# Fitting a nanobody to the strands of a cupin

How do you cover a stretch of β-sheet where greasy side chains sit among charged ones? A binder has to match their shape without stranding polar groups away from water. Our target is a cupin type-2 domain-containing protein from the Terrabacteria group, and our binder is a nanobody.

The target: MADPRRYQTLDGSTINELLHPKHDRVRGMSIAEATVAAGARTHPHRHRAGEEVYYTLSGEGVLQLGGRQERMQPGSIHLIEPGVDHSVTALADAPLRFLCVTAPPYSHEDTELTSPVEA

The starting nanobody: QVQLVESGGGLVQAGGSLRLSCAASGSISSVLFMGWYRQAPGKQRELVAVIILGRAGAYADSVEGRSTISSDNAKNTVYLQLSSLKPEDTAVYYCNAIFGVGAESFDFDKYWGQGTQVTVSS

A model of the two together, with the target as the first chain:
């Protein structure tokens, strides 16, 4: 049987939803574990209303955030404000695993894929 | 200010279990992440487990399936249950709390406990 909490997103990451209104008694936020394969990069995107916090569990990567880069490593934490373009690149050595806390709860309808580096 | 005090460490034989506790001096209901790190002799501190908003837990690969993190807001305490312990789990275990952004800034407030020693013998 397919697990409705586990899926691949439009940005190419693998998601395990830990807490979401679709499955749980929660209203104001959602929590998911994201996995980006070693050496992979997620498609750039932004959220219209949602703000996100990324908390890195394992692996290393680079968070492209607006016009800057932030290193992701176990224990690092990053705020992604509404409307800010972002993407994640995992280093080649291991998958990058991190938590996404999103408020309001994550929705596909709140998420826009954005143009890659080609303008 | 929040102070964190770990307890429950000690000497245990391989295959055994321990329950670590982290008591906070203030309410943990507003904590964004609360978790456990460990540091073995000669190694860097590594993440063990984290509980998010007191409701969902996530684990490092090394302890997945052998540990459970939980919270009790009435006691302002977070627990780490470790089972099937191995000698390589020997380390000082540290509690960590990360609050949301402060009222005056968007920086995260981070607090650490003093650590509790876990020693696993064969």
């Amino acid at each position: 049987m397919a697990d409705p909490r586990r899926y691949q997103t439009l940005d190419g990451s693998t998601i395990n939803e830990l807490l979401h209104p679709k499955h749980d008694r929660v209203r104001g936020m959602s929590i998911a574990e994201a996995t980006v394969a070693a050496g992979a990069r997620t498609h750039p995107h932004r959220h219209r209303a949602g703000e996100e916090v990324y908390y890195t569990l394992s692996g290393e990567g680079v968070l492209q955030l607006g016009g800057r880069q932030e290193r992701m490593q176990p224990g690092s934490i990053h705020l992604i404000e509404p409307g800010v373009d972002h993407s994640v690149t995992a280093l080649a050595d291991a998958p990058l695993r991190f938590l996404c806390v999103t408020a309001p709860p994550y929705s596909h309808e709140d998420t826009e894929l954005t143009s890659p580096v080609e303008a | 200010q929040v102070q964190l005090v770990e307890s429950g460490g000690g000497l245990v034989q391989a295959g055994g279990s321990l329950r670590l506790s982290c008591a906070a001096s203030g309410s943990i209901s507003s904590v964004l992440f609360m978790g456990w790190y460990r540091q073995a002799p000669g190694k860097q501190r590594e993440l063990v487990a984290v509980i998010i908003l007191g409701r969902a837990g996530a684990y490092a690969d090394s302890v997945e399936g052998r540990s459970t993190i939980s919270s009790d807001n009435a006691k302002n305490t977070v627990y780490l249950q470790l089972s099937s312990l191995k000698p390589e789990d020997t380390a000082v275990y540290y509690c960590n709390a990360i609050f949301g952004v402060g009222a005056e800034s968007f920086d995260f407030d981070k607090y650490w406990g003093q650590g509790t020693q876990v020693t696993v013998s064969s």

Every structure and binding outcome here is predicted from a model of the interface; none is measured. Numbering runs sequentially along each chain, not by an antibody scheme. Changes are always in the binder, and each variant is compared with the template, the best design so far.

## 1. F33L, V50H, I98F

We begin with F33→L, V50→H and I98→F. All three original residues touch target Y55. F33 also covers target V53, I77, L99 and V101, while I98 reaches I77.

Predicted affinity declines sharply from the template's. No reliable pose emerges, so we can only suspect that two larger rings crowd target Y55.

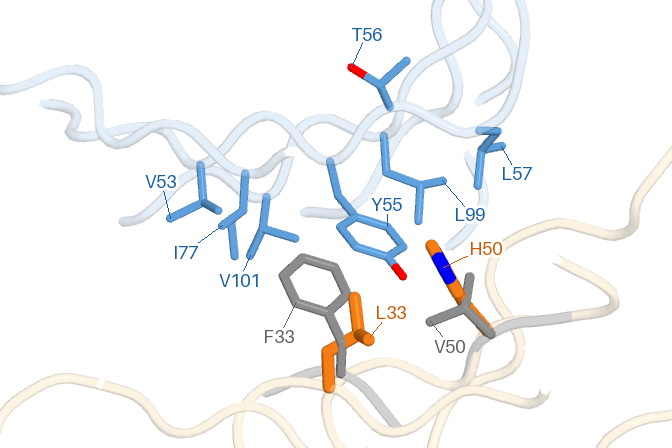
F33→L and V50→H overlaid on the earlier pose near target V53, Y55 and I77, with old side chains gray, new ones orange and target residues blue. Each close-up shows one of several predicted models, with close polar atoms joined by dashes; the text follows the consensus of the predictions, so the two can differ.

## 2. G57A, F106I

Next come G57→A in CDR2 and F106→I in CDR3. The glycine grazes target L18; the phenylalanine has no lasting contact.

With these changes, the binder is predicted to bind more tightly, and both enter the template. A57 still only grazes target L18, but I106 now meets L79. A compact, branched side chain may fit where the ring does not, though the pair shares the credit.

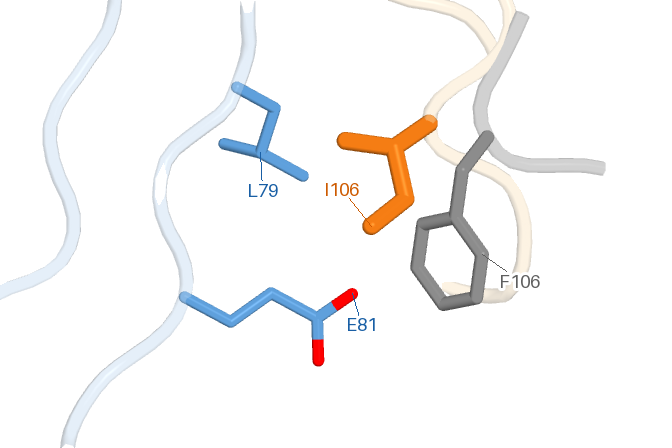
F106→I beside target L79 and E81.

## 3. V50G, I98F, F108Y

Now take V50→G, I98→F and F108→Y. Binder V50 and I98 rest on target Y55, and F108 on V53 and I77.

This combination greatly impairs predicted binding. The model finds no convincing pose; lost packing, crowding or a buried hydroxyl could each contribute.

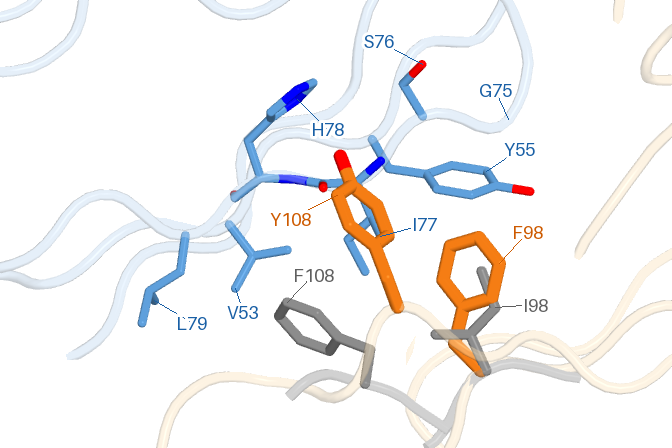
F108→Y and I98→F overlaid on the earlier pose near target V53, Y55 and I77.

## 4. F33I, G100L, K110Q

Here we have F33→I, G100→L and K110→Q. F33 spans target V53, Y55, I77, L99 and V101, G100 has no regular partner, and K110 brushes I77.

Predicted affinity rises, and we keep all three. I33 packs on target Y55, L100 grazes M29, and Q110 hydrogen-bonds to the G75 backbone. Binder L32 also gains target V101, while binder Y37 packs against Y55 and bonds to the T56 backbone. Perhaps the smaller residue at 33 lets its neighbours settle closer.

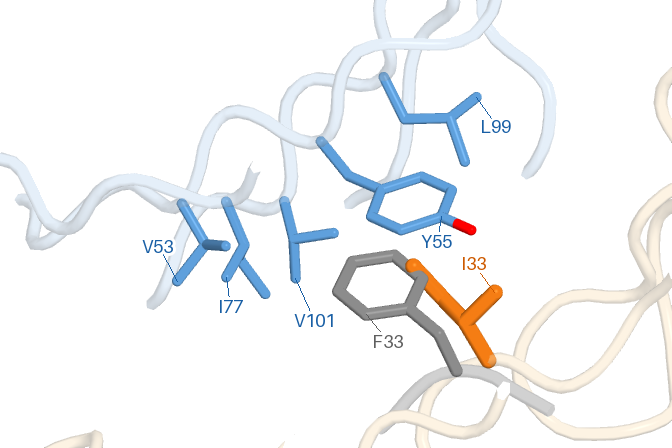
F33→I among target V53, Y55, I77, L99 and V101.

## 5. Y59D, I98V, I106Y

Consider Y59→D, I98→V and I106→Y. Y59 makes a backbone hydrogen bond to target R97, and I98 touches Y55 and I77. I106 packs on target E51, V53 and L79, its backbone bonding to E51.

Binding is likely weaker than the template's, by prediction. D59 and V98 preserve their contacts, but Y106 trades its partners for target A103. The ring may fit this spot poorly.

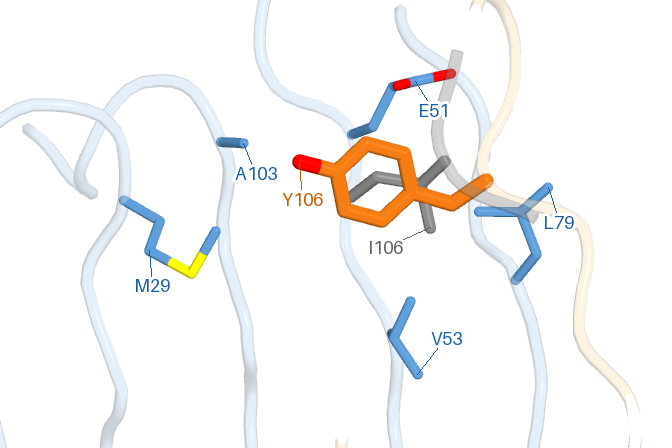
I106→Y near target E51, V53, L79 and A103.

## 6. S29A, A56V, V101R

The binder now receives S29→A, A56→V and V101→R. Only A56 has a steady partner, target L19.

Computed affinity rises, and all three are carried forward. A29 and R101 make no lasting contact, while V56 covers both target L18 and L19. Binder I106 also gains target E52, V101 and T102. Added hydrophobic burial is a plausible reason, though no change is tested alone.

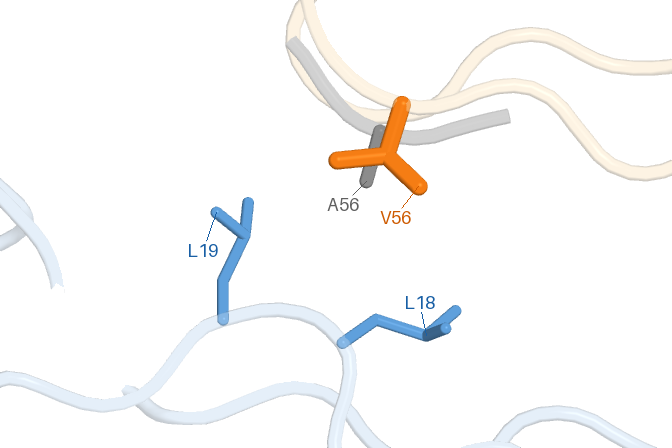
A56→V beside target L18 and L19.

## 7. V56F, A58E, N96F

We turn to V56→F, A58→E and N96→F. V56 lies against target L18 and L19, A58 skims L57 and R97, and N96 hydrogen-bonds to Y55.

The prediction is a steep decline, with no dependable pose. All three replacements are larger, and phenylalanine cannot make the asparagine's hydrogen bond, so several causes are possible.

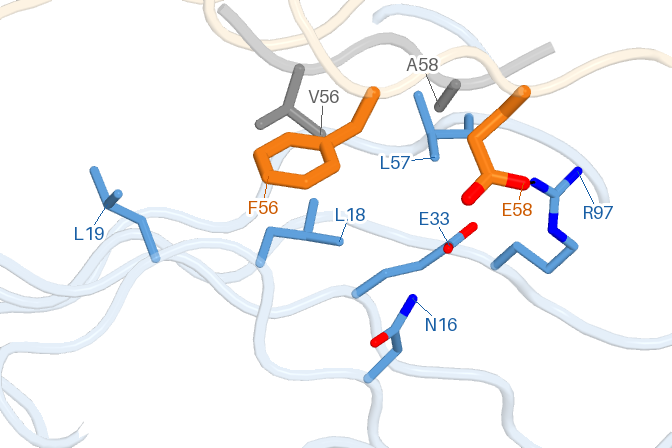
A58→E and V56→F near target L18, L19, L57 and R97.

## 8. V31A, L53M

This variant pairs V31→A with L53→M. Binder V31 has no steady contact, and L53 touches target I31.

The binder is expected to bind far more loosely. M53 keeps target I31 and adds L19, and A31 stays unengaged. In CDR3, I106 gains target L79 but loses V101 and T102, and F108 loses V53. The local contacts do not explain the drop; the loops may have shifted.

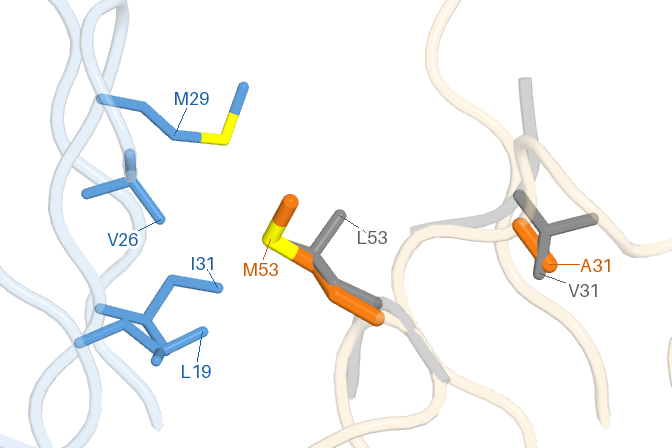
L53→M and V31→A near target L19, M29 and I31.

## 9. I98P, D107Q, F108I

Within CDR3, we try I98→P, D107→Q and F108→I. I98 contacts target Y55 and I77, D107 brushes L79, and F108 covers V53, I77, H78 and L79.

Together they severely impair modelled binding, and the pose is uncertain. Proline lacks a backbone NH and may distort the strand entering the loop.

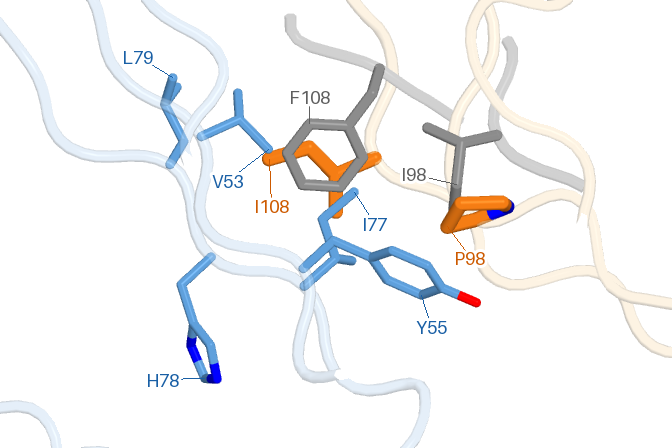
F108→I and I98→P near target V53, Y55, I77 and L79.

## 10. L100D, I106V

Next are L100→D and I106→V. L100 grazes target M29. I106 nestles among target E51, E52, V53, V101, T102 and A103, with its backbone bond to E51.

Predicted affinity falls a long way. D100 has no stable partner, V106 merely skims target L79, and the bond from binder Q44 to target E60 disappears. Either the new charge or the shorter side chain could unseat CDR3.

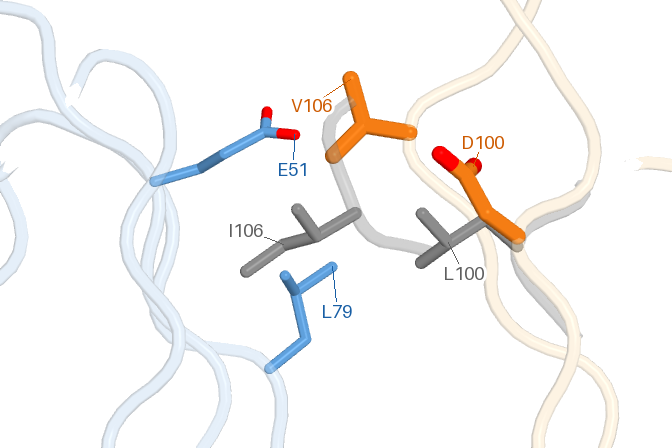
I106→V and L100→D near target E51 and L79, with the old binder overlaid on the new pose.

## 11. I98V, I106K

Now combine I98→V with I106→K. I98 sits on target Y55 and I77, and I106 in its niche by E51 and V53.

The model puts binding well below the template's. V98 retains both partners, while K106 has none. Despite the nearby target glutamates, this niche appears to suit a hydrophobic group better than a positive charge.

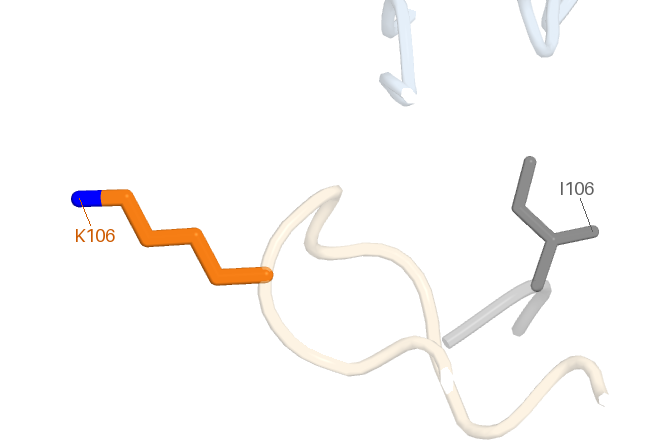
I106→K, with the old binder overlaid on the new pose and no target residue close enough to draw.

## 12. V56I, F108I

Here the changes are V56→I and F108→I. V56 touches target L18 and L19; F108 spans V53 and I77 through L79.

Predicted affinity falls. I56 keeps both leucines, but I108 holds only target V53 and I77, and binder I106 loses E52. The ring's breadth probably matters.

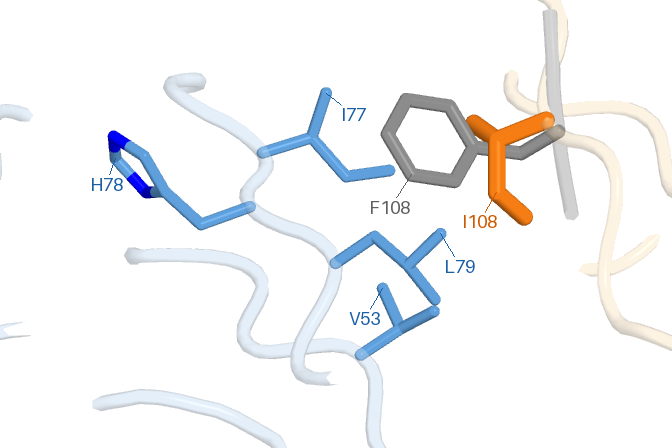
F108→I beside target V53, I77, H78 and L79.

## 13. I52T, L53W, I106T

Take I52→T, L53→W and I106→T. Binder I52 and L53 share target I31, I52 also reaches L99, and I106 fills its niche by E51.

We see a large decline in computed affinity. T52 loses target L99, W53 moves to L19, V26 and M29, and T106 touches just E51 and L79. Binder R55 gains a salt bridge to target D24 but loses its bond to R25. Apparently these gains cannot offset two polar replacements for isoleucine.

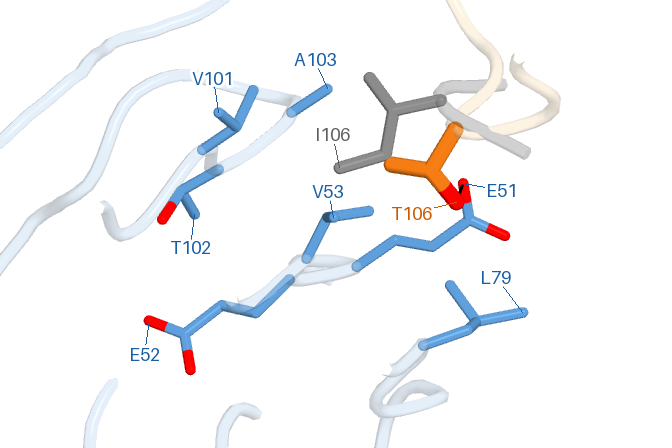
I106→T near target E51, V53, L79 and V101.

## 14. L32Q, I33F

In CDR1, we pair L32→Q with I33→F, the starting residue. L32 contacts target V101, and I33 contacts Y55 and L99.

The binder is predicted to hold much more loosely. Q32 disengages, F33 touches target Y55 and V101, and binder Y37 loses T56 and P74. The ring may displace its neighbours, though the polar glutamine could matter as much.

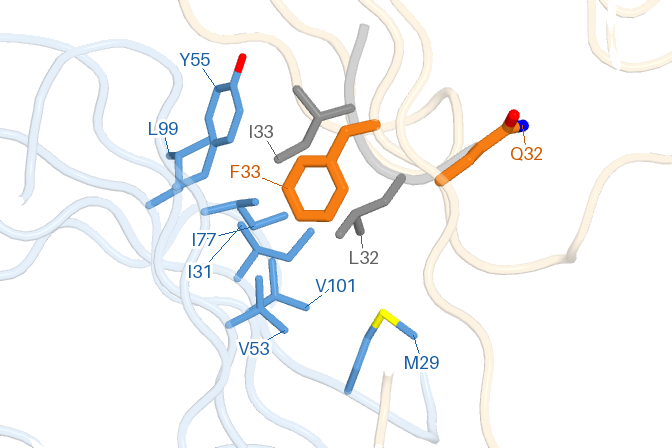
I33→F and L32→Q near target Y55, L99 and V101.

## 15. R55Y, N96D

Consider R55→Y and N96→D. Binder R55 packs on target L19 and bonds to the R25 backbone; N96 bonds to target Y55.

The pair greatly weakens predicted binding. The new tyrosine keeps target L19 but not R25, and binder I106 loses E52, V101 and T102. D96 still bonds to target Y55, though burying its charge may be costly.

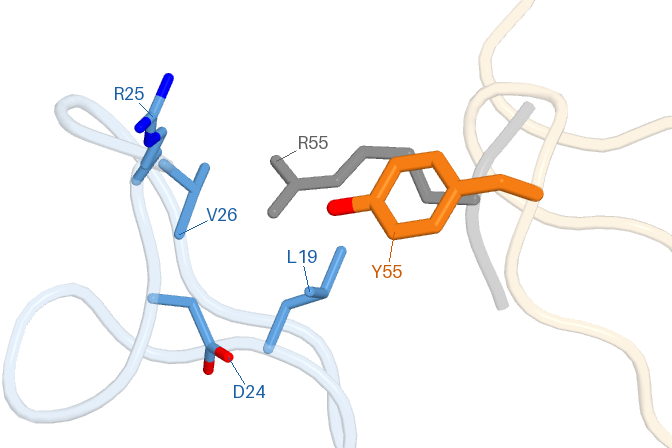
R55→Y near target L19, D24, R25 and V26.

## 16. I106G, D107M

Now come I106→G and D107→M. I106 occupies the niche by target E51 and V53, and D107 brushes L79.

Modelled affinity falls. G106 only skims target E51 and L79, and M107 finds no partner. Glycine presumably leaves the niche empty, yet the drop is milder than in the V106 variant, which the contacts do not explain.

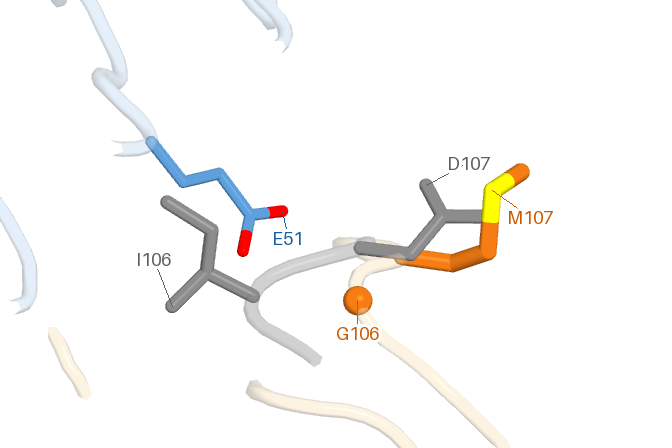
I106→G and D107→M near target E51, with the old binder overlaid on the new pose.

## 17. S105R, F108L

We look at S105→R and F108→L. S105 grazes target E51, while F108 covers V53 and I77 through L79.

Predicted binding is likely poorer than the template's. R105 still only grazes target E51, with no salt bridge. L108 loses target H78 and L79, and binder I106 loses E52, V101 and T102. Leucine, like isoleucine, seems too small here.

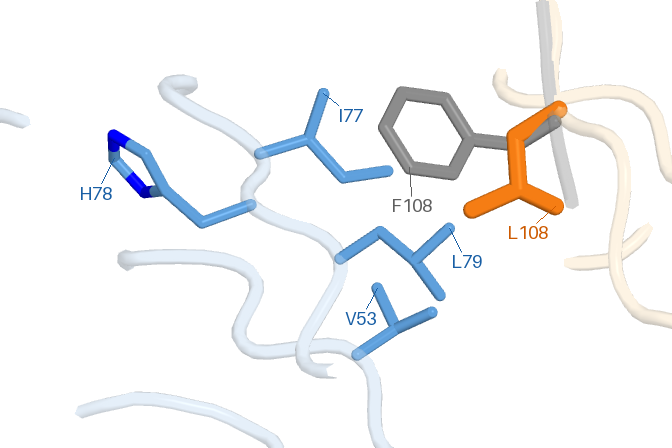
F108→L beside target V53, I77, H78 and L79.

## 18. N96S, F108Y

This variant carries N96→S and F108→Y. N96 hydrogen-bonds to target Y55, and F108 lies across V53 and I77 through L79.

Expected affinity drops steeply. S96 just brushes target Y55, and Y108 keeps only V53 and I77. Serine is probably too short for the bond, and the added hydroxyl may shift the ring.

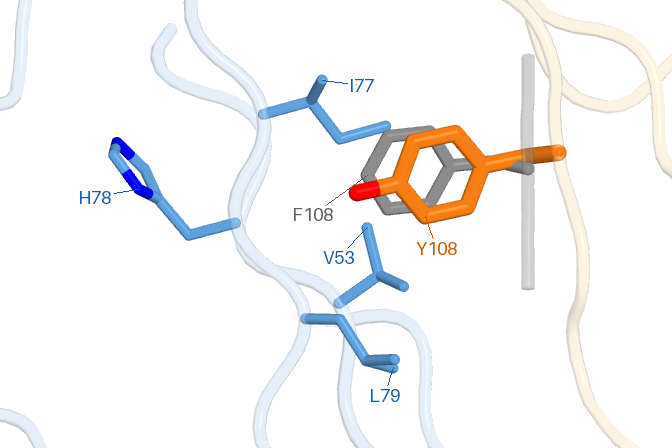
F108→Y beside target V53, I77, H78 and L79.

## What this target wants

The best design is variant 6, carrying S29→A, F33→I, A56→V, G57→A, G100→L, V101→R, F106→I and K110→Q. It is predicted to bind far better than the start, with a confidently modelled interface.

Its sequence: QVQLVESGGGLVQAGGSLRLSCAASGSIASVLIMGWYRQAPGKQRELVAVIILGRVAAYADSVEGRSTISSDNAKNTVYLQLSSLKPEDTAVYYCNAIFLRGAESIDFDQYWGQGTQVTVSS

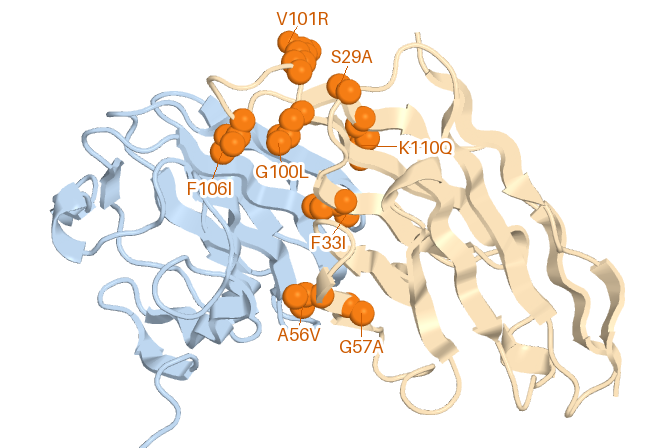
The whole final complex, with the target pale blue, the binder pale orange and side chains that differ from the start as orange spheres.

Because the changes come in groups, each preference is an inference. The predictions favor compact hydrophobic side chains, binder I33, V50 and I98, around target Y55, with binder Y37 and N96 hydrogen-bonding to it. In CDR3, they favor isoleucine at 106 for the niche by target E51 and V53, and phenylalanine at 108 across V53 and I77 through L79.

Elsewhere, they favor aliphatic cover: binder L32 on target V101, I52 and L53 on I31, and V56 on L18 and L19. Binder R55 and Q110 supply hydrogen bonds to the target backbone at R25 and G75.

The predictions argue against extra bulk around target Y55, polar or charged replacements at binder 32, 52 and 106, and smaller side chains at 106 or 108. A new contact is worth little if the rest of the interface loosens to make it.